# Side-chain changes in an antibody Fv against a DUF4364 family protein

The target was a DUF4364 family protein from a Candidatus Bathyarchaeota archaeon, possibly a single domain of it.

Target sequence: MKNLNTELAKVILHELNRQPLSRTELEKHTLQKAGTHATFESTFNHLVYGGYVEKNSPKYRAKYVMTDKGVAMLKALEESKH

Starting Fv: VH: EVQLQESGAELMKPGASVKISCKATGYTFTNYDMEWIKQRPGHSLEWIGEIDPKDGSTYYNEKVKGKVTFTADASSNTAYMQLSSLTSEDSAVYYCARSGAGFGYWGQGTTLTVSS VL: DIELTQSPATLSVTPGDSVSLSCRASQSISDDLHWYQQKSHESPRLLIKYASSLESGIPSRFSGSGSGTDFTLSINSVETEDFGVYFCQQVKSDPLTFGGGTKLDIK

Folding the sequences together gives this model.
Amino acid sequence: MKNLNTELAKVILHELNRQPLSRTELEKHTLQKAGTHATFESTFNHLVYGGYVEKNSPKYRAKYVMTDKGVAMLKALEESKH
Amino acid sequence: EVQLQESGAELMKPGASVKISCKATGYTFTNYDMEWIKQRPGHSLEWIGEIDPKDGSTYYNEKVKGKVTFTADASSNTAYMQLSSLTSEDSAVYYCARSGAGFGYWGQGTTLTVSS
Amino acid sequence: DIELTQSPATLSVTPGDSVSLSCRASQSISDDLHWYQQKSHESPRLLIKYASSLESGIPSRFSGSGSGTDFTLSINSVETEDFGVYFCQQVKSDPLTFGGGTKLDIK
């Protein structure tokens, strides 16, 4: 059982707010915050299984987008900083 | 709320062409591929293919190559499927569906009838 | 192409019964299988993603299980609104394919 890395989740969701990105592109764009592949994979899989992000196509190289649930989470995470 | 509105029923003669439209609202049109699915009466669902509305790239089921052409117009949030050289085998309900992990949103279906 | 074989073709039940619908793939598709419901004169409705993940808004009496080649959709205590045709779909490889469907009828 692992808690969500909320800072990394926020960065991932922020990147997807700008545009759809593949899993590989997301890892590259968040490398500094994640530090390791395992940390990225854990956080990203939580977002996918939780329904916060989803593929935009069934293709292997599909990009990911935020769901409405993901948009709401990002808004909540941004507000909680204060 | 995501909605896909397809064009109305079509009655066509063999050999003609038809263009079915699918207007999307409630989401960023260019963020998801659009899927097209055929269902003949009493038959299962048949995947026709997909279009990426961002760059217009398409992927067709080999079984329908040469029969079907997809286009998308991002300015009107509308995807199109054109069927050519119609035969009675093309009589079916045609659905558009927004892609994703699964196909969570479907148009209402367009009934195409091809008869002499 | 990956074939999906659904069985039985038709299943007649009384509301309140619990049922299981089978989908078998011609080769392993891991958990890349979805389930849809289609009622008469309606568009398909997504029920289950990735073999077992319930789609938002779908009643909890629906569940899915399986991986590889053998998959099951279960409905606990069928309701009158559940009658219709159920399709499985694989998304492992192109072309995407659907099963032939299982019709759930009132007895």
């Amino acid at each position: 059982m692992k808690n969500l890395n909320t800072e990394l989740a926020k960065v991932i969701l922020h990147e997807l707010n700008r545009q759809p990105l593949s899993r590989t592109e997301l890892e590259k764009h968040t490398l500094q915050k994640a530090g390791t592949h395992a940390t990225f994979e854990s956080t990203f899989n939580h977002l996918v299984y939780g329904g916060y992000v989803e593929k935009n196509s069934p293709k292997y190289r599909a990009k990911y987008v935020m769901t409405d649930k993901g948009v709401a989470m990002l808004k909540a995470l941004e507000e909680s900083k204060h | 709320e995501v909605q896909l509105q397809e064009s109305g029923a079509e009655l066509m003669k063999p050999g003609a062409s038809v263009k079915i439209s699918c207007k999307a609202t409630g989401y960023t049109f260019t963020n998801y591929d659009m899927e097209w699915i055929k269902q003949r009466p009493g038959h299962s669902l048949e995947w026709i293919g997909e279009i990426d509305p961002k760059d217009g790239s398409t992927y067709y089921n080999e079984k329908v190559k040469g029969k079907v052409t997809f286009t998308a117009d991002a300015s009107s949030n509308t995807a199109y499927m054109q069927l050519s050289s119609l035969t009675s085998e093309d009589s079916a309900v045609y659905y558009c569906a927004r892609s994703g992990a699964g196909f969570g949103y479907w148009g209402q279906g367009t009934t195409l009838t091809v008869s002499s | 192409d990956i074939e999906l074989t659904q069985s039985p073709a038709t299943l007649s039940v009384t509301p309140g019964d619990s049922v299981s619908l089978s989908c078998r793939a011609s080769q392993s598709i891991s958990d890349d299988l979805h389930w849809y419901q289609q009622k008469s004169h309606e568009s398909p409705r997504l029920l289950i993603k990735y073999a077992s993940s319930l789609e938002s808004g779908i009643p909890s009496r629906f569940s899915g299980s399986g991986s590889g080649t053998d998959f099951t959709l279960s409905i606990n205590s069928v309701e009158t609104e559940d009658f219709g045709v159920y399709f499985c779909q694989q998304v492992k490889s192109d072309p995407l394919t659907f099963g032939g469907g299982t019709k759930l009828d009132i007895k």

The site comprised the target loop from N56 to Y60, strand residues E54, K55, V65 and M66, and P20 in another loop. Binder residues carry H: or L: for the heavy or light chain, and target residues have no prefix. Numbering is sequential along each chain and follows no antibody scheme.

Initially, H:N31 lay against P20 and V65 and had a backbone hydrogen bond with N56. H:Y32 rested on E54, N56 and V65 and hydrogen-bonded to E54. H:D33 and H:E50 formed salt bridges with K59, while L:V91 met P58.

All structures and outcomes here were computed, and none was measured in an experiment. Each candidate was made from the best design so far, called the working design, and compared with it.

## H:N31P and H:A101L

This candidate came out behind in the prediction. It could not be placed reliably on the target, so its contacts were unknown. Proline may have distorted the backbone where H:N31 bonded to N56, or leucine may have crowded K55, which H:A101 had only grazed.

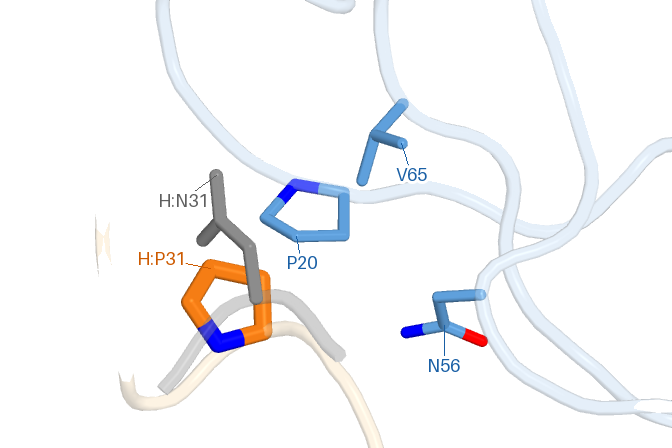
H:N31P is overlaid on the earlier pose near target P20, N56 and V65, with the old side chain gray, the new one orange and target residues blue. The close-ups each come from a single predicted structure, whose polar contacts are dashed; a bond that most other predictions lack is treated as absent in the text.

## H:Y32H and L:V91I

Computed binding went down, and the binding geometry was uncertain. Histidine is smaller than tyrosine and may have covered E54, N56 and V65 less fully. Isoleucine also added bulk where L:V91 had met P58, so either change could have been responsible.

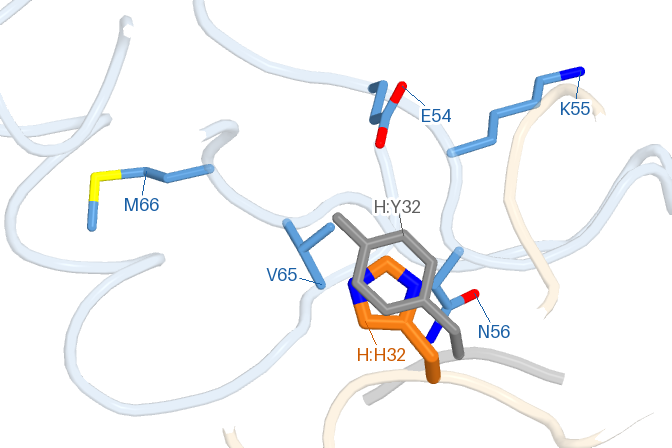
H:Y32H is shown with target E54, K55, N56, V65 and M66.

## H:S99N and H:G100T

The calculation strongly disfavored this pair and gave no dependable complex. Both original residues had skimmed N56, S57 and P58. Larger side chains may not have fitted there, and threonine would also have restricted the backbone freedom that glycine allowed.

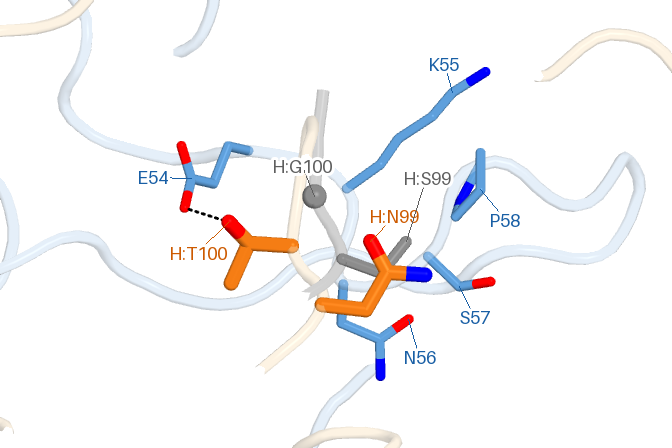
H:S99N and H:G100T appear beside target residues E54 through P58.

## H:R98G and L:K92R

This candidate was predicted to bind worse, with its placement unresolved. H:R98 had only brushed E54 and L:K92 had no consistent target contact, so the contacts explained little. The heavy-chain arginine may have helped shape CDR-H3, the third heavy-chain binding loop.

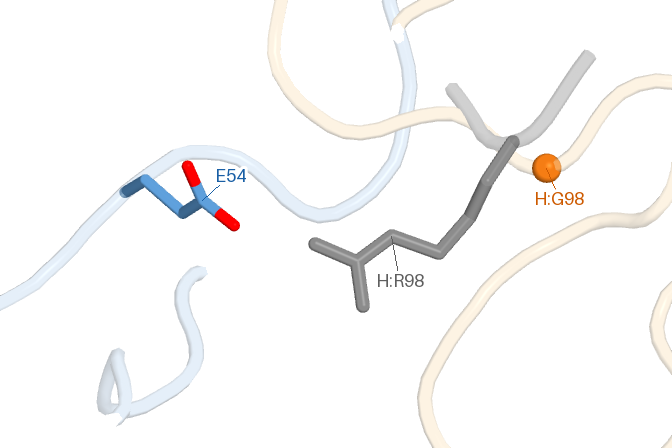
H:R98G is shown near target E54.

## H:E50D and H:R98Q

These changes were computed to be unfavorable. No reliable arrangement emerged, but aspartate is one carbon shorter than glutamate and may have kept the charge without reaching K59. Glutamine also removed a positive charge near E54.

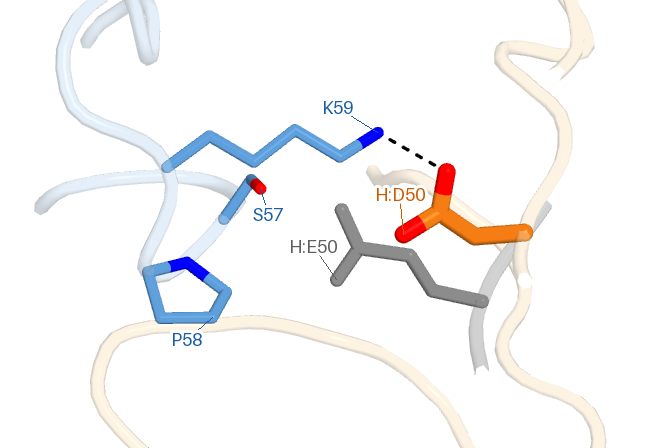
H:E50D appears with target S57, P58 and K59.

## H:E50A and H:G100F

The pair fell behind the working design in the prediction, and its contacts could not be established. Alanine could not have preserved the salt bridge from H:E50 to K59. Phenylalanine introduced a large ring where glycine had lain close to the target loop.

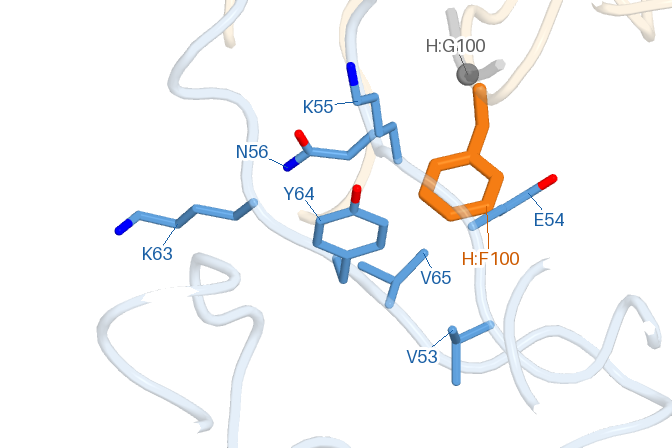
H:G100F is overlaid on the earlier pose among target V53 through N56 and K63 through V65.

## H:R98H

This single change lowered computed binding and left the complex uncertain. With no second change involved, it suggested that H:R98 mattered more than its faint contact with E54 implied. Glycine, glutamine and histidine all lack arginine's reach and dependable positive charge, either of which may have been useful.

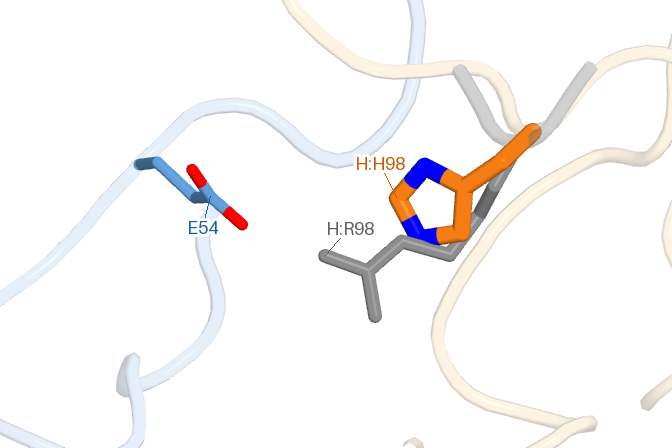
H:R98H is drawn beside target E54.

## H:S99D and L:V91I

Predicted binding fell sharply, and no trustworthy placement was found. Aspartate put a charge near N56, S57 and P58, none of which could offer a countercharge. Isoleucine had now appeared in two disfavored pairs, though never alone.

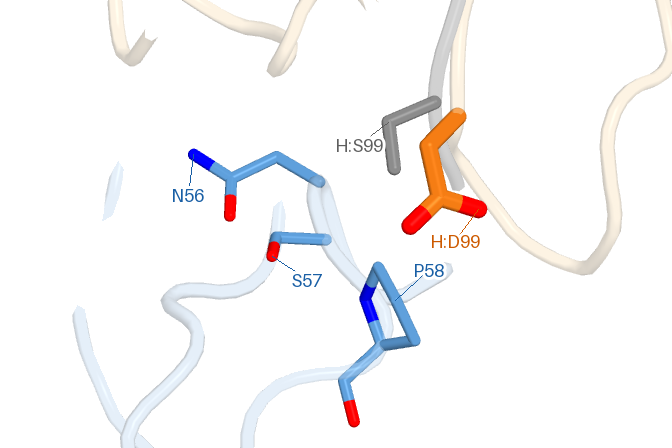
H:S99D is overlaid on the earlier pose next to target N56, S57 and P58.

## L:Y50F

Removing this hydroxyl group was disfavored by the calculation. L:Y50 had made only glancing contact with K55, and the candidate's interface was unresolved. The contacts did not explain the loss.

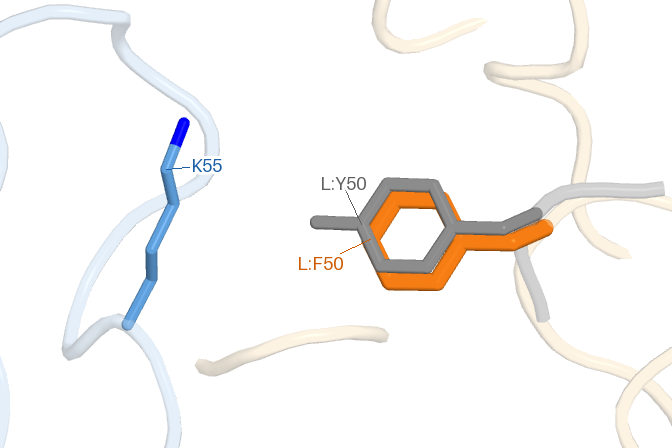
L:Y50F is shown with target K55.

## H:N31Y and H:S99L

This candidate was predicted to bind worse and had no well-defined position on the target. Tyrosine may have been too large for the spot H:N31 occupied against P20 and V65. Leucine likewise added bulk beside the target loop. The starting Fv remained the working design.

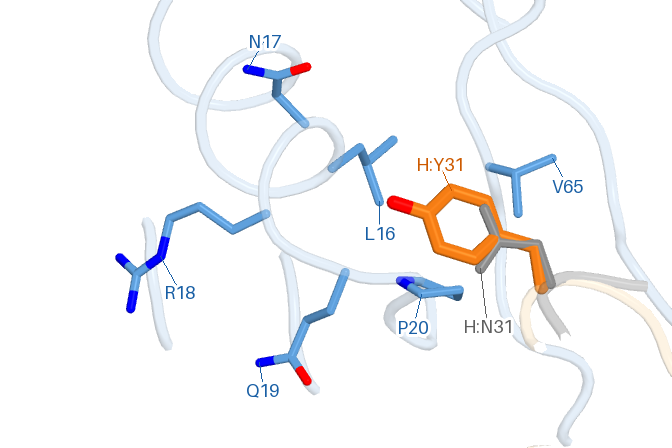
H:N31Y appears near target L16 through P20 and V65.

## H:Y59D and L:P95E

This pair came out ahead in the prediction, and both changes entered the working design. H:Y59 had made no consistent target contact, whereas H:D59 formed a salt bridge with target K59. H:E50 gave up its own bridge to that lysine and hydrogen-bonded to S57, while L:D94 gained a backbone hydrogen bond with K59.

The new aspartate plausibly took over the lysine and freed H:E50 for another partner. Neither L:P95 nor L:E95 steadily touched the target, but an indirect effect through neighboring L:D94 remained possible.

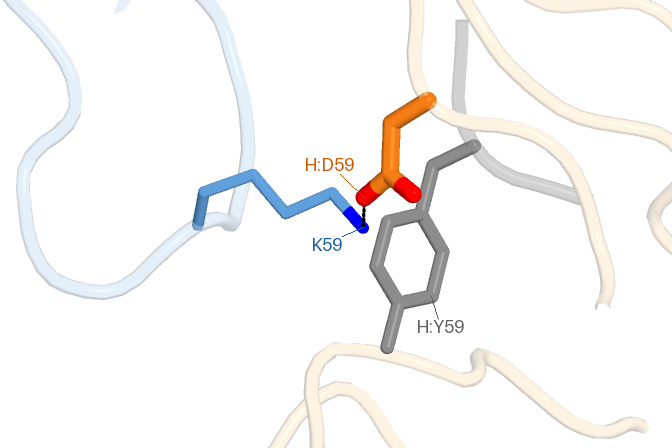
H:Y59D is drawn with target K59.

## H:D33H and H:K54S

Computed binding rose greatly, and both changes were carried forward. In the working design, H:D33 had lain against S57 with a hydrogen bond between its backbone and that of N56. Histidine kept both contacts. H:S54 lost the lysine's faint contacts with Q19 and P20, and H:S99 settled against S57.

So small a shift in contacts did not explain so large a gain. One possibility was that a mostly neutral ring suited S57 better than another acid near H:E50 and H:D59, although this pair could not apportion the credit.

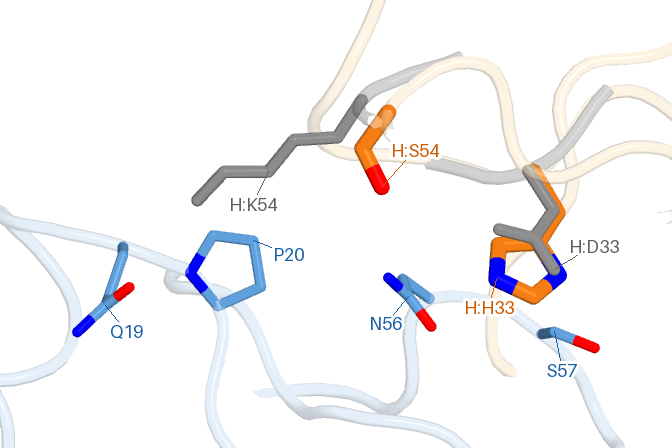
H:D33H and H:K54S are shown with target Q19, P20, N56 and S57.

## H:Y32W

The calculation favored tryptophan, which joined the working design. It covered E54, N56 and V65 as tyrosine had, but lost the hydrogen bond to E54. Meanwhile, H:A101 came to rest against E54. A broad aromatic face appeared more valuable here than that bond, consistent with the earlier decline in the pair containing the smaller histidine.

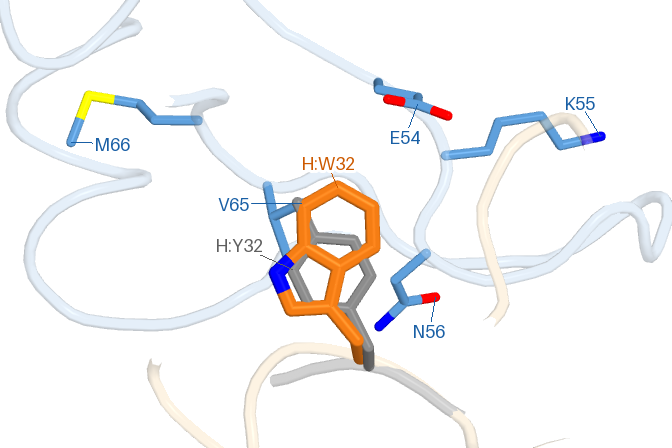
H:Y32W appears among target E54, K55, N56, V65 and M66.

## H:H33D

Restoring aspartate put this candidate far behind in the prediction. The backbone bond with N56 and the contact with S57 both persisted, so the cause probably lay in side-chain charge or shape. This reversal isolated the value of H:H33, which was retained. Shielding an acid from water in an already acidic patch may have been costly.

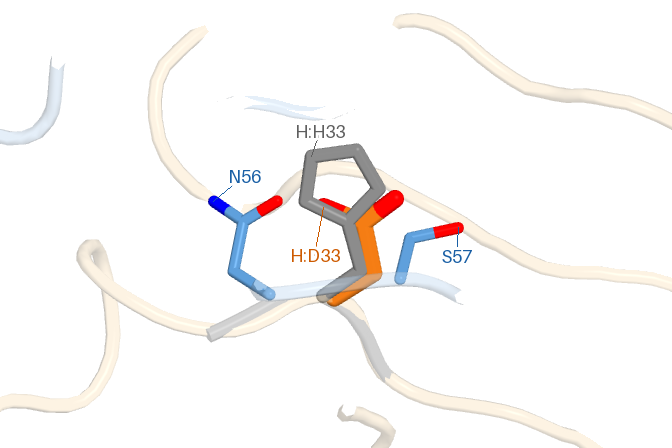
H:H33D is drawn beside target N56 and S57.

## H:N31H and H:E35Y

These changes were computed to be highly unfavorable. H:H31 kept the P20 contact and the backbone bond with N56 but lost V65. H:Y35 hydrogen-bonded to S57 and leaned on P58, both of which the glutamate had only grazed.

Elsewhere, H:E50 regained its bridge to K59 and H:S99 bonded to the N56 backbone. However, K59 lost its contact with framework residue H:W47 and its hydrogen bond with L:D94. The losses around V65 and K59 may have outweighed the new bonds.

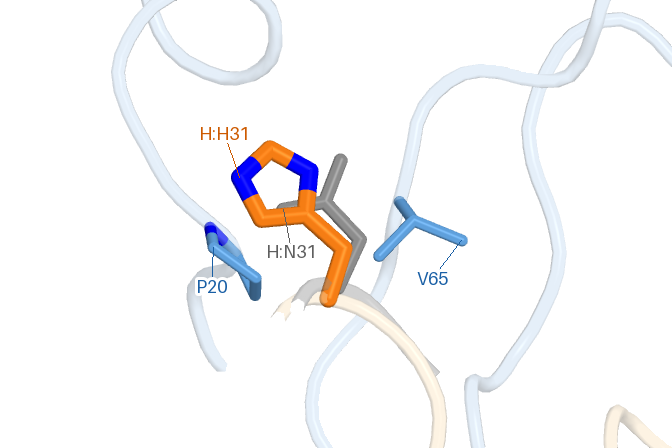
H:N31H is shown against target P20 and V65.

## H:W32Y and H:D59L

This candidate was predicted to bind much worse. Tyrosine recovered its hydrogen bond to E54, but H:A101 no longer nestled against that residue. Leucine replaced the salt bridge to K59 with a marginal contact. The decline exceeded the earlier gain from tryptophan alone, suggesting that the charge on H:D59 also mattered.

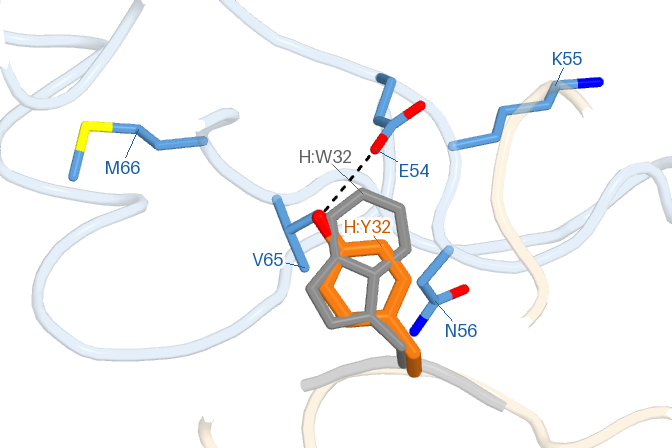
H:W32Y appears with target E54, K55, N56, V65 and M66.

## H:S99H

Computed binding dropped steeply. Where serine had touched lightly, histidine pressed against S57 and P58 and hydrogen-bonded to the S57 backbone. H:H33 gained contact with N56, as did H:E35 with P58. Yet the bond between the backbones of H:A101 and K55 disappeared, suggesting that the larger residue had pushed CDR-H3 out of alignment with the target strand.

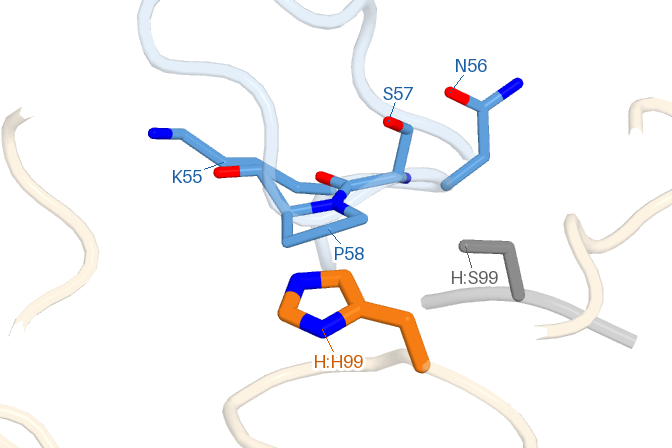
H:S99H is drawn beside target K55, N56, S57 and P58.

## H:S99P and L:Y50F

The calculation disfavored this pair. Proline sat more firmly against S57 and P58 than serine had, and H:D59 gained close contact with K59. However, L:F50 lost the faint contact with K55, H:N31 lost V65, and H:A101 lost both its packing against E54 and its backbone bond with K55.

This resembled the disturbance seen with H:S99H. Because L:Y50F had been unfavorable alone, proline's share remained uncertain.

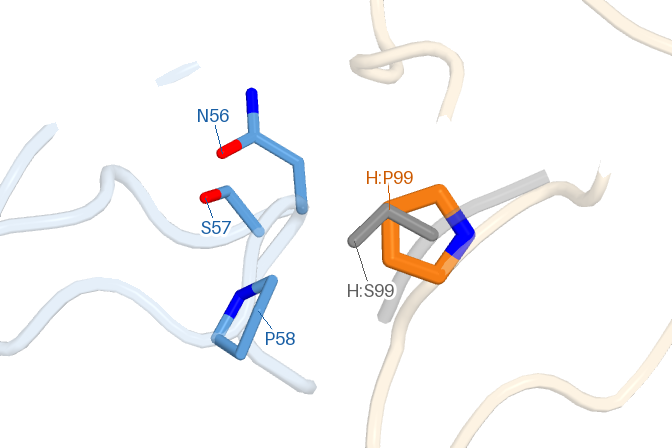
H:S99P is shown near target N56, S57 and P58.

## The resulting design

The best design overall carried H:Y32W, H:D33H, H:K54S, H:Y59D and L:P95E. It was predicted to bind far better than the starting Fv, and its interface was modelled with confidence.

Final Fv: VH: EVQLQESGAELMKPGASVKISCKATGYTFTNWHMEWIKQRPGHSLEWIGEIDPSDGSTDYNEKVKGKVTFTADASSNTAYMQLSSLTSEDSAVYYCARSGAGFGYWGQGTTLTVSS VL: DIELTQSPATLSVTPGDSVSLSCRASQSISDDLHWYQQKSHESPRLLIKYASSLESGIPSRFSGSGSGTDFTLSINSVETEDFGVYFCQQVKSDELTFGGGTKLDIK

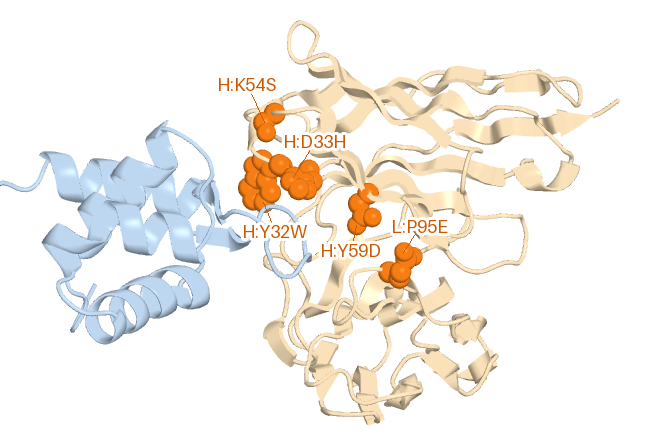
The whole final complex is shown with the target pale blue, the binder pale orange and the side chains that differ from the start as orange spheres.

## What this target wanted from a binder

The predictions favored a broad aromatic side chain, H:W32, over E54, N56 and V65, with compact H:N31 beside P20 and V65. Against S57, they strongly preferred H:H33 to aspartate. Target K59 was best served by an acidic partner, H:D59, with H:W47, H:E50 and L:D94 around it and H:E50 also bonding to S57. Hydrophobic H:F103, L:V91 and L:L96 surrounded P58. The separate contributions of H:S54 and L:E95 were never established.

In CDR-H3, the predictions favored keeping H:S99, H:G100 and H:A101 small, apparently so that the H:A101 backbone could bond to E54 and K55. Every candidate that replaced H:S99 came out behind, although only histidine was tested alone. The calculations also argued against replacing H:R98 or removing the hydroxyl of L:Y50, despite their slight contacts. Added contacts were disfavored when they came at the cost of the backbone pairing with K55 or the enclosure of K59.